Fitting a Minibinder to Peptide deformylase

How does a small helical protein hold on to a surface where greasy side chains lie among acidic groups and exposed backbone? That is the problem posed by this site on peptide deformylase from Bacillota, which is formed largely by loops and strands. None of these binders has been made or assayed, so all structures and binding effects are predictions.

The target sequence is: MAVRNILNKSDETLHKVCRPVEKFDEKLWTWLDDMKETLAQANGVGLAAPQVAILRRFCIIDVGDGNVYELINPEITWKSEETQRVLEGCLSCPGQWGYVTRPMSVKFKAQDRNGEWYEMEVSELFAQAVCHETAHLDGHLFTEIVEEFVEVDEK

The 69-residue starting binder is: PEERLEELYKILERYGSKELSERLVEAVRKIIENDTEEAEREAEEVMGLFQPKFRPVVRVRVEIVLQSQ

Computed backbone of the complex, before any changes:
């Protein structure tokens, strides 16, 4: 289990579309475990595989409820009409914070590390995170849809 | 400043407990009233009680309020 380097927004890798995960094996499990350690060290809420130079469709989300969710081959299947205007940052965009409009709730399906499909309906922070991380898998950064950047001092 | 502090309180409850949110808002109020080293240290201490994953966004929310005074 090893911490991986998080790519900066300037890296062209972050604009590529990721390919599906087809093999649910030790390589995938090592990637997931490494990403969990990387996310924890960075004190983040979510991390997508392309941020650590892995062009496969998976991400992890830790919203502080005691679980670290593995979203492999995720697909958002429904978005609420109700929205939330929320402050976002990104581990690949250090020092950049901005307001983004996201669905209040989403339903998604994804696979766990053993390839078993599951579904969830999530709201607020979790819904925000699902939208943010799945956009990474399609090569999109949150900065593309920021309505208003905020300036803050980094400490 | 009381309107912004009330908004901050509601936002902070998203990331921490009611008690933590109240403590941080009070620390921020003290900075707004009189920006001393002690007041800033108290705010830093309270922010450190939030889960590490939320500390960055909590810090940004506090800075937004302080910059808007």
């Amino acid at each position: 289990m090893a911490v991986r380097n998080i790519l900066n927004k300037s890296d062209e890798t972050l604009h590529k579309v990721c390919r599906p995960v087809e093999k649910f094996d030790e390589k995938l499990w090592t990637w997931l475990d490494d990403m969990k350690e990387t996310l924890a060290q960075a004190n983040g809420v979510g991390l997508a595989a392309p941020q650590v130079a892995i062009l496969r469709r998976f991400c992890i989300i830790d919203v502080g409820d005691g679980n670290v969710y593995e979203l492999i081959n995720p697909e958002i299947t429904w978005k609420s009409e109700e929205t939330q205007r929320v402050l976002e940052g990104c581990l690949s965009c250090p020092g950049q914070w901005g307001y983004v409009t996201r669905p209040m709730s989403v339903k998604f399906k994804a696979q766990d590390r053993n390839g078993e499909w599951y579904e969830m309906e999530v709201s607020e922070l979790f819904a925000q995170a699902v939208c943010h991380e799945t956009a990474h898998l399609d090569g999109h950064l949150f900065t593309e849809i920021v309505e208003e950047f905020v300036e803050v001092d980094e400490k | 400043p009381e309107e912004r502090l009330e908004e901050l309180y509601k936002i902070l409850e998203r990331y921490g407990s009611k008690e933590l949110s109240e403590r941080l808002v009070e620390a921020v109020r003290k900075i707004i009233e009189n920006d001393t080293e002690e007041a800033e240290r108290e705010a830093e201490e309270v922010m450190g009680l939030f889960q590490p994953k939320f500390r960055p966004v909590v810090r940004v929310r506090v800075e937004i309020v302080l910059q808007s005074q």

Each design makes one swap in the best design so far, beginning with this starting binder.

Binder Phe54, in the fourth helix, rests against the target's Val45, Val63 and Leu125. Does F54M make the binder–target association less stable? Yes, it is predicted to be far less stable, and Phe54 stays. No reliable bound arrangement emerges. Methionine is also hydrophobic, but its flexible chain probably cannot stand in for a flat, rigid ring.

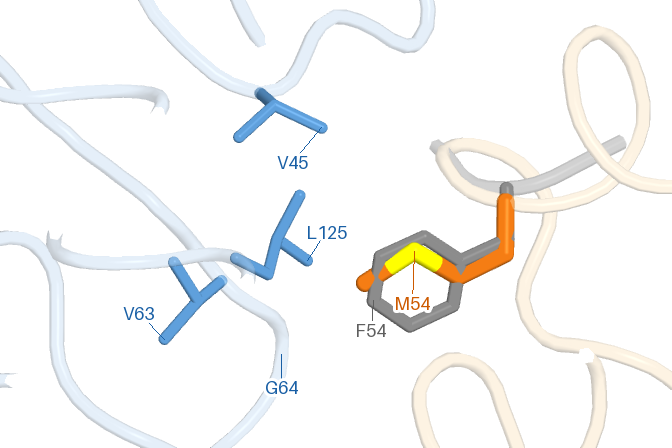
F54M is shown with the old side chain gray, the new one orange, and target Val45, Val63, Gly64 and Leu125 blue. Only one of the repeated predictions is pictured each time, with dashes for its possible hydrogen bonds; only those that persist from model to model count as bonds in the text.

In the same helix, binder Pro56 lies against target Trp97. What happens to binding if we go with P56A? Predicted binding improves, making this the best design so far. Alanine keeps the Trp97 contact, although binder Arg14 stops touching target Glu124. The benefit may come from removing proline, which constrains the backbone and cannot donate a helical hydrogen bond.

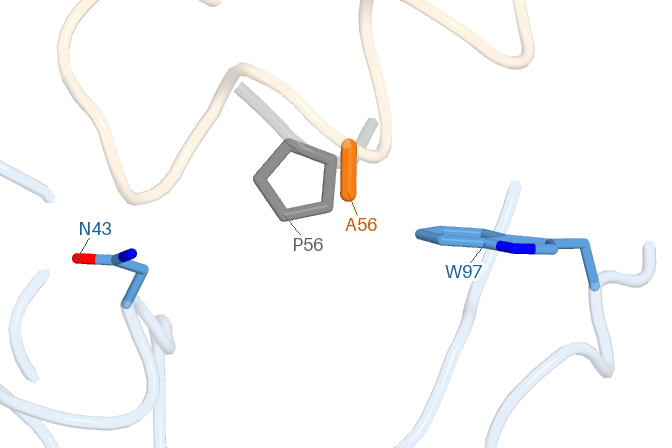
P56A is shown with target Asn43 and Trp97.

Farther along, binder Ile64 meets target Val150. What does I64T do to binding? It weakens predicted binding, so Ile64 is kept. Threonine only grazes Val150, and binder Glu63 loses its contact with target Val152. A smaller, more polar side chain seems to cover this greasy spot poorly.

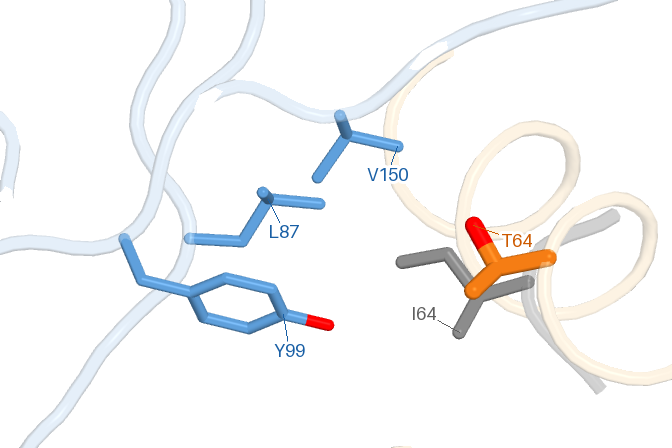
I64T is shown with target Leu87, Tyr99 and Val150.

Binder Arg59 also belongs to the fourth helix but has no lasting contact with the target. Does R59L make the association less stable? Yes, the modelled association is less stable, and the swap is dropped. Leucine makes no lasting contact either, so the contacts do not explain the loss.

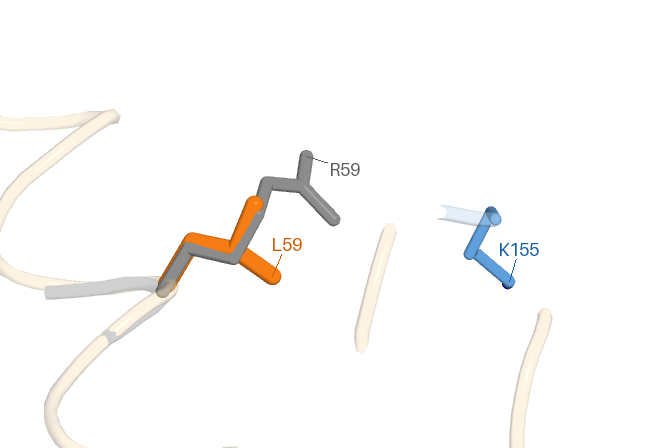
R59L is shown with target Lys155.

Midway along that helix, binder Arg61 leans on target Leu87. What happens to binding with R61W? It is predicted to improve, and Trp61 joins Ala56 in the best design so far. The tryptophan lies against both Leu87 and Tyr99 of the target. An aromatic ring plausibly suits this largely nonpolar patch better than a flexible, charged chain.

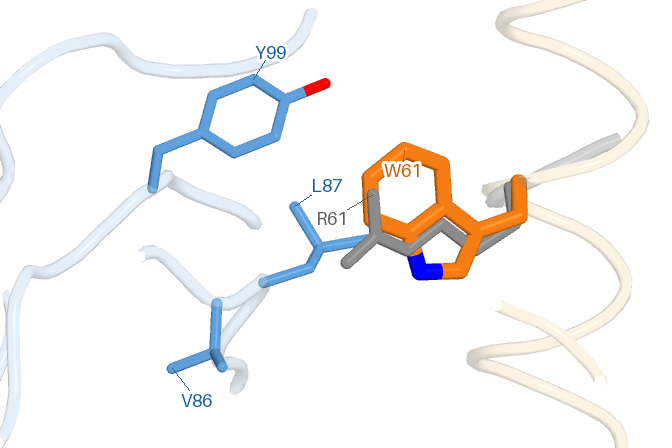
R61W is shown with target Val86, Leu87 and Tyr99.

Next door, binder Val60 nestles among target Leu87, Trp97 and Val152. Does V60S destabilize the association? Yes, the predicted loss is large, and Val60 remains. The serine version cannot be placed on the target with confidence. Valine's branched hydrocarbon probably fills the space between these hydrophobic groups, whereas serine would leave a gap and bring a hydroxyl into it.

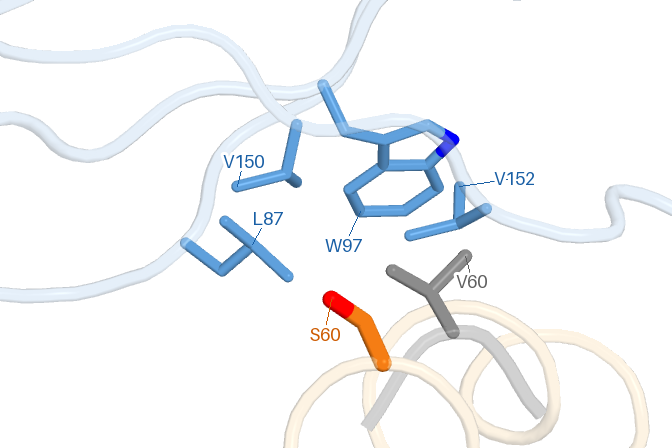
V60S is shown with target Leu87, Trp97, Val150 and Val152.

Binder Ala56 now sits against target Trp97. What happens if we go with A56E? Predicted binding is roughly unchanged, so Ala56 stays. Glutamate keeps the contact and adds a hydrogen bond to Trp97. That two such different residues do equally well suggests that the earlier gain here comes mainly from losing proline.

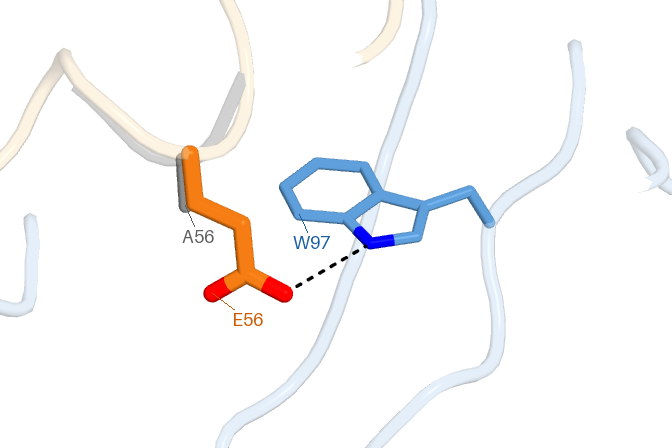
A56E is shown with target Trp97.

Near the end of the fourth helix, binder Gln67 brushes target Glu151, Val152 and Asp153. What does Q67N do to binding? Nothing notable; computed binding holds steady, and Gln67 is retained. The shorter asparagine just reaches Glu151. Such light contacts probably contribute little to begin with.

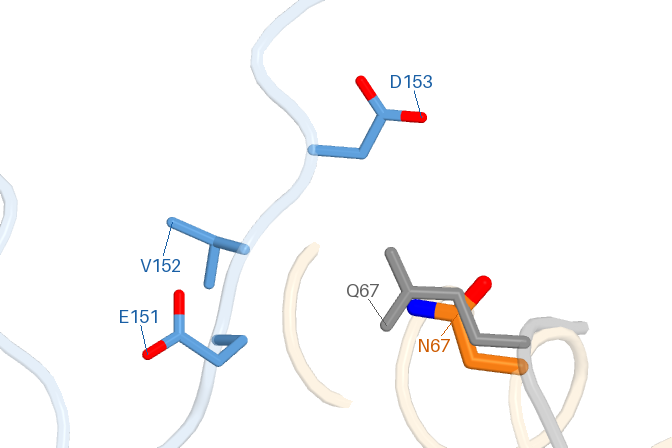
Q67N is shown with target Glu151, Val152 and Asp153.

Near the start of that helix, binder Lys53 touches target Asp62 and Gly64 and forms a salt bridge with the aspartate. Does K53Y make the association less stable? Yes, much less stable in the prediction, so Lys53 stays. No dependable placement of the binder is found. Tyrosine lacks the positive charge that pairs with Asp62, and its bulky ring may also fit this loop poorly.

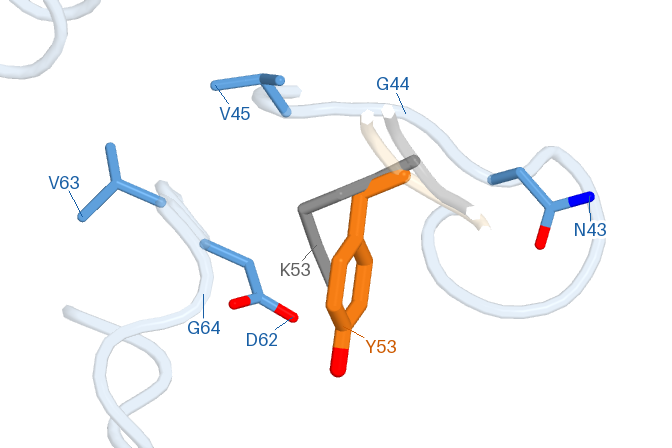
K53Y is shown with target Asn43, Gly44, Val45, Asp62, Val63 and Gly64.

Binder Pro52 opens the fourth helix and rests on target Asn43. What happens to binding with P52I? It is predicted to get weaker, and Pro52 is kept. Isoleucine still meets Asn43, but binder Lys53 loses touch with target Gly64. Proline often suits the first position of a helix, and here it may help orient the residues that follow.

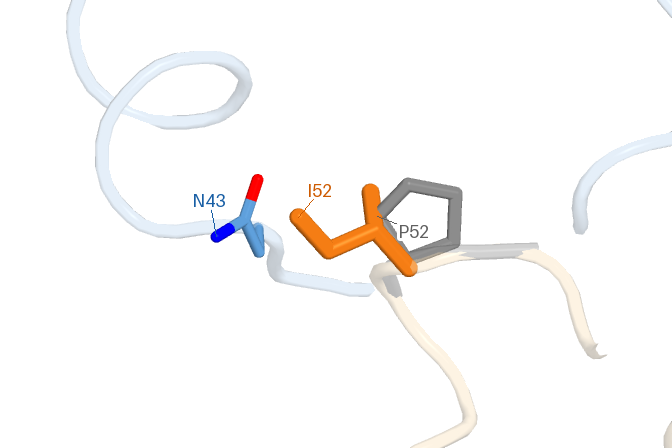
P52I is shown with target Asn43.

In the preceding loop, binder Gln51 lies against target Gly64 and hydrogen-bonds to its backbone. What does Q51L do to binding? Very little is expected to change, and Gln51 remains. Leucine loses the hydrogen bond and only skims Gly64, while binder Lys53 trades its contact with target Gly64 for one with Gly44. The bond seems dispensable, perhaps because water can replace it.

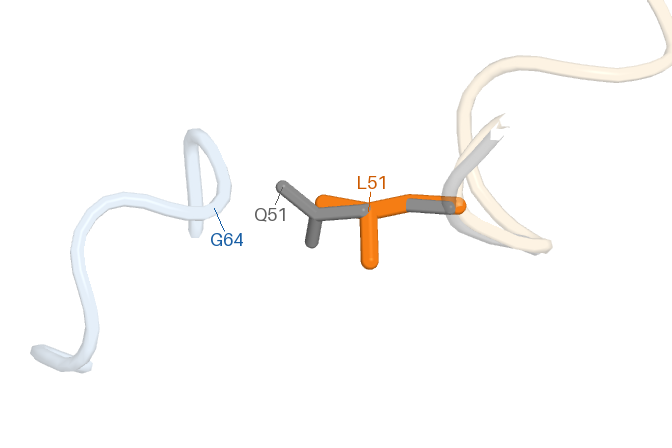
Q51L is shown with target Gly64.

Binder Ile64 still contacts target Val150. Does I64N make the association less stable? Yes, predicted stability falls, and the swap is set aside. Asparagine gives up Val150 and hydrogen-bonds to target Tyr99. Binder Arg14, Lys53 and Trp61 gain contacts with target Glu124, Gly44 and Val86, respectively, while Lys53 leaves target Gly64. As with threonine, the likely cost is lost hydrophobic packing, which the new contacts do not repay.

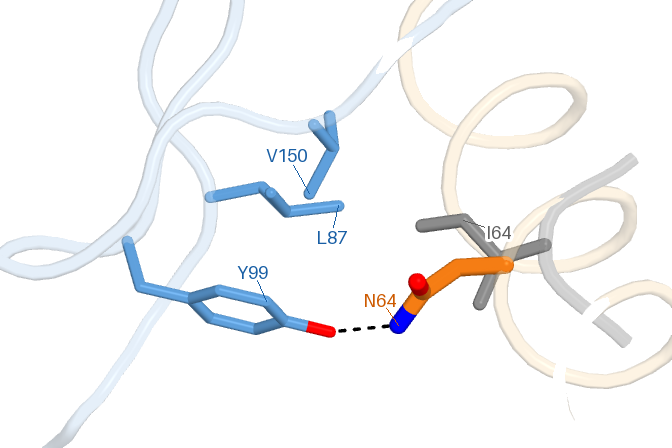
I64N is shown with target Leu87, Tyr99 and Val150.

In the best design so far, binder Phe54 presses on target Val45 and Leu125. What happens if we go with F54N? Predicted binding gets far weaker, so Phe54 stays. Asparagine loses Leu125 and scarcely reaches Val45, although binder Lys53 picks up contacts with target Val45 and Val63. Together with the methionine result, this suggests that the missing ring matters.

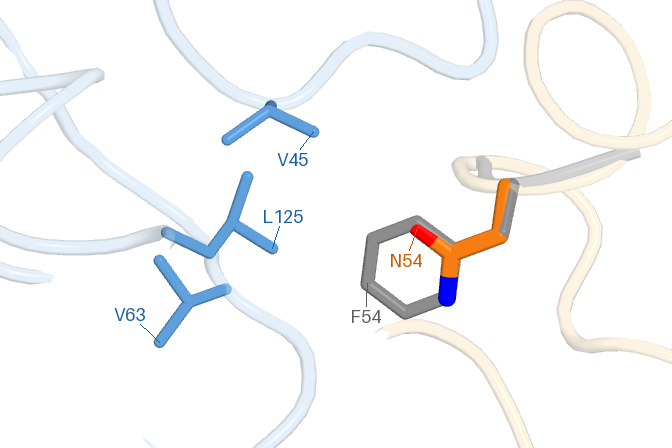
F54N is shown with target Val45, Val63 and Leu125.

Binder Glu63, late in the fourth helix, lies against target Val152. What does E63H do to binding? Modelled binding holds steady, and Glu63 is kept. Histidine preserves the Val152 contact and hydrogen-bonds to the backbone of target Glu151. That bond may simply replace one with water, for little net gain.

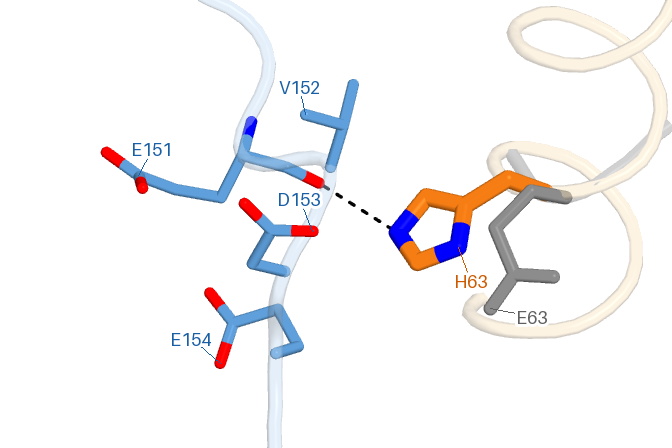
E63H is shown with target Glu151, Val152, Asp153 and Glu154.

Back at binder Phe54, with its contacts to target Val45 and Leu125, does F54H make the association less stable? No, predicted stability is about the same, and Phe54 is carried forward. Histidine hydrogen-bonds to the backbone of target Val63, while binder Tyr15 comes to rest on Leu125. Unlike methionine and asparagine, histidine keeps a flat aromatic ring, and the new contacts may make up for the packing it loses.

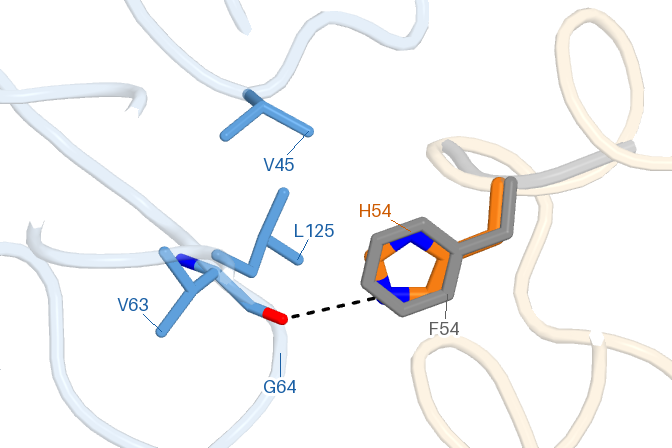
F54H is shown with target Val45, Val63, Gly64 and Leu125.

Binder Ile31, in the second helix, makes no persistent contact with the target. What happens to binding with I31V? Nothing really; the prediction is roughly unchanged, and Ile31 stays. Valine is likewise away from the interface, and the binder's fold presumably tolerates one carbon fewer.

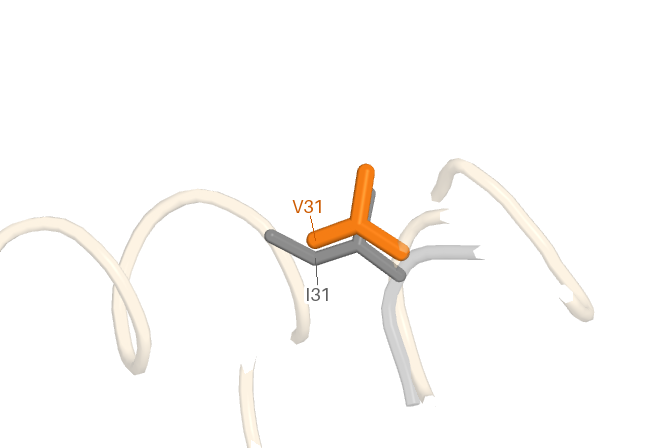
I31V is shown with no target residue near enough to draw.

Binder Trp61 spans target Leu87 and Tyr99. What does W61H do to binding? It strengthens predicted binding, and His61 enters the best design so far. Histidine keeps only the Leu87 contact, so the contacts alone do not explain the gain. Since both rings outperform arginine, this spot may prefer an aromatic side chain, with the compact one fitting more easily.

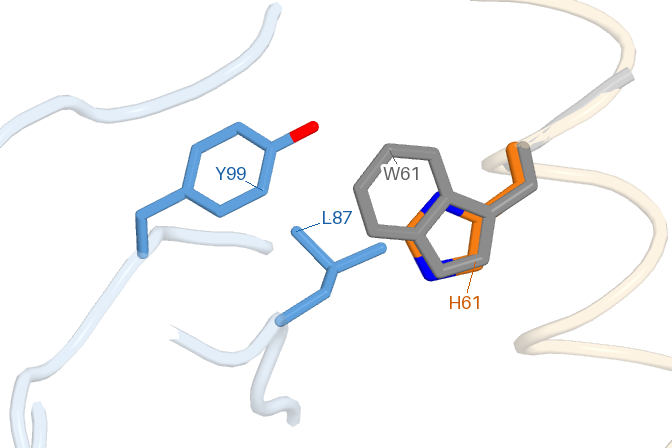
W61H is shown with target Leu87 and Tyr99.

Binder Gln67 still makes glancing contact with target Glu151, Val152 and Asp153. Does Q67K make the association less stable? No, computed stability is about the same, and the swap is not kept. Lysine hydrogen-bonds to the backbone of Glu151, and binder Glu63 bonds to the backbone of Asp153. Even beside acidic residues, a positive charge seems to add little here, perhaps because this edge is open to water.

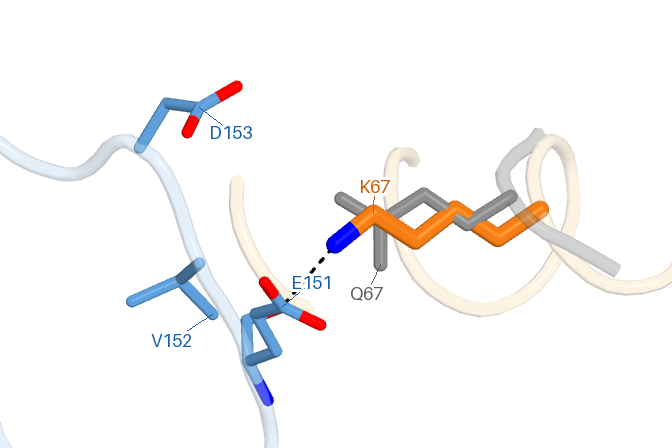
Q67K is shown with target Glu151, Val152 and Asp153.

The best design overall carries P56A and R61H, the latter reached by way of tryptophan. It is predicted to bind far better than the starting binder, and its interface is modelled with confidence.

Its sequence is: PEERLEELYKILERYGSKELSERLVEAVRKIIENDTEEAEREAEEVMGLFQPKFRAVVRVHVEIVLQSQ

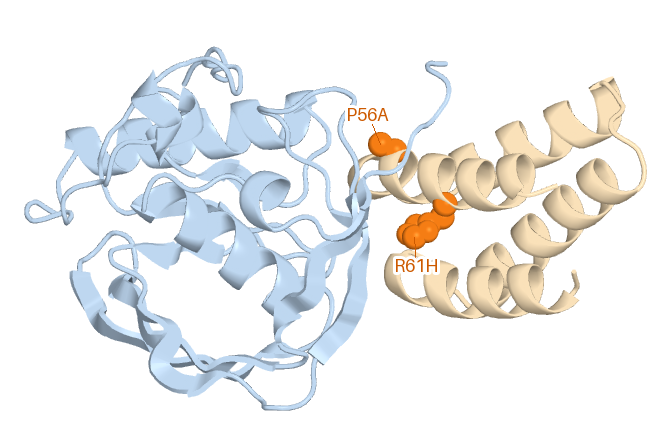
The whole final complex is shown with the target pale blue, the binder pale orange, and the side chains changed by P56A and R61H as orange spheres.

What, then, does this target want from a binder? The predictions favor a helix that lays well-fitted nonpolar side chains along the site. Binder position 54 needs a flat ring, either phenylalanine against target Val45 and Leu125 or histidine with a backbone hydrogen bond. Positions 60 and 64 favor branched hydrophobic residues, with valine among target Leu87, Trp97 and Val152, and isoleucine on target Val150. At position 61, histidine does best of the residues tried against target Leu87.

The predictions also favor lysine at binder position 53, paired with target Asp62, and proline at the start of the helix at position 52. At position 56, alanine or glutamate is preferable to proline. Binder Arg59 is favored over leucine for reasons the contacts do not reveal. Binder Arg14 hydrogen-bonds to target Gln84 and Gln128 in the final model, but no swap tests its worth.

The changes to avoid, by these predictions, are small polar residues at binder positions 60 and 64, loss of the ring at 54, and tyrosine in place of the lysine at 53. Hydrogen bonds gained or lost at positions 51, 56, 63 and 67 make little difference to predicted binding, so the hydrophobic fit and the salt bridge deserve attention first.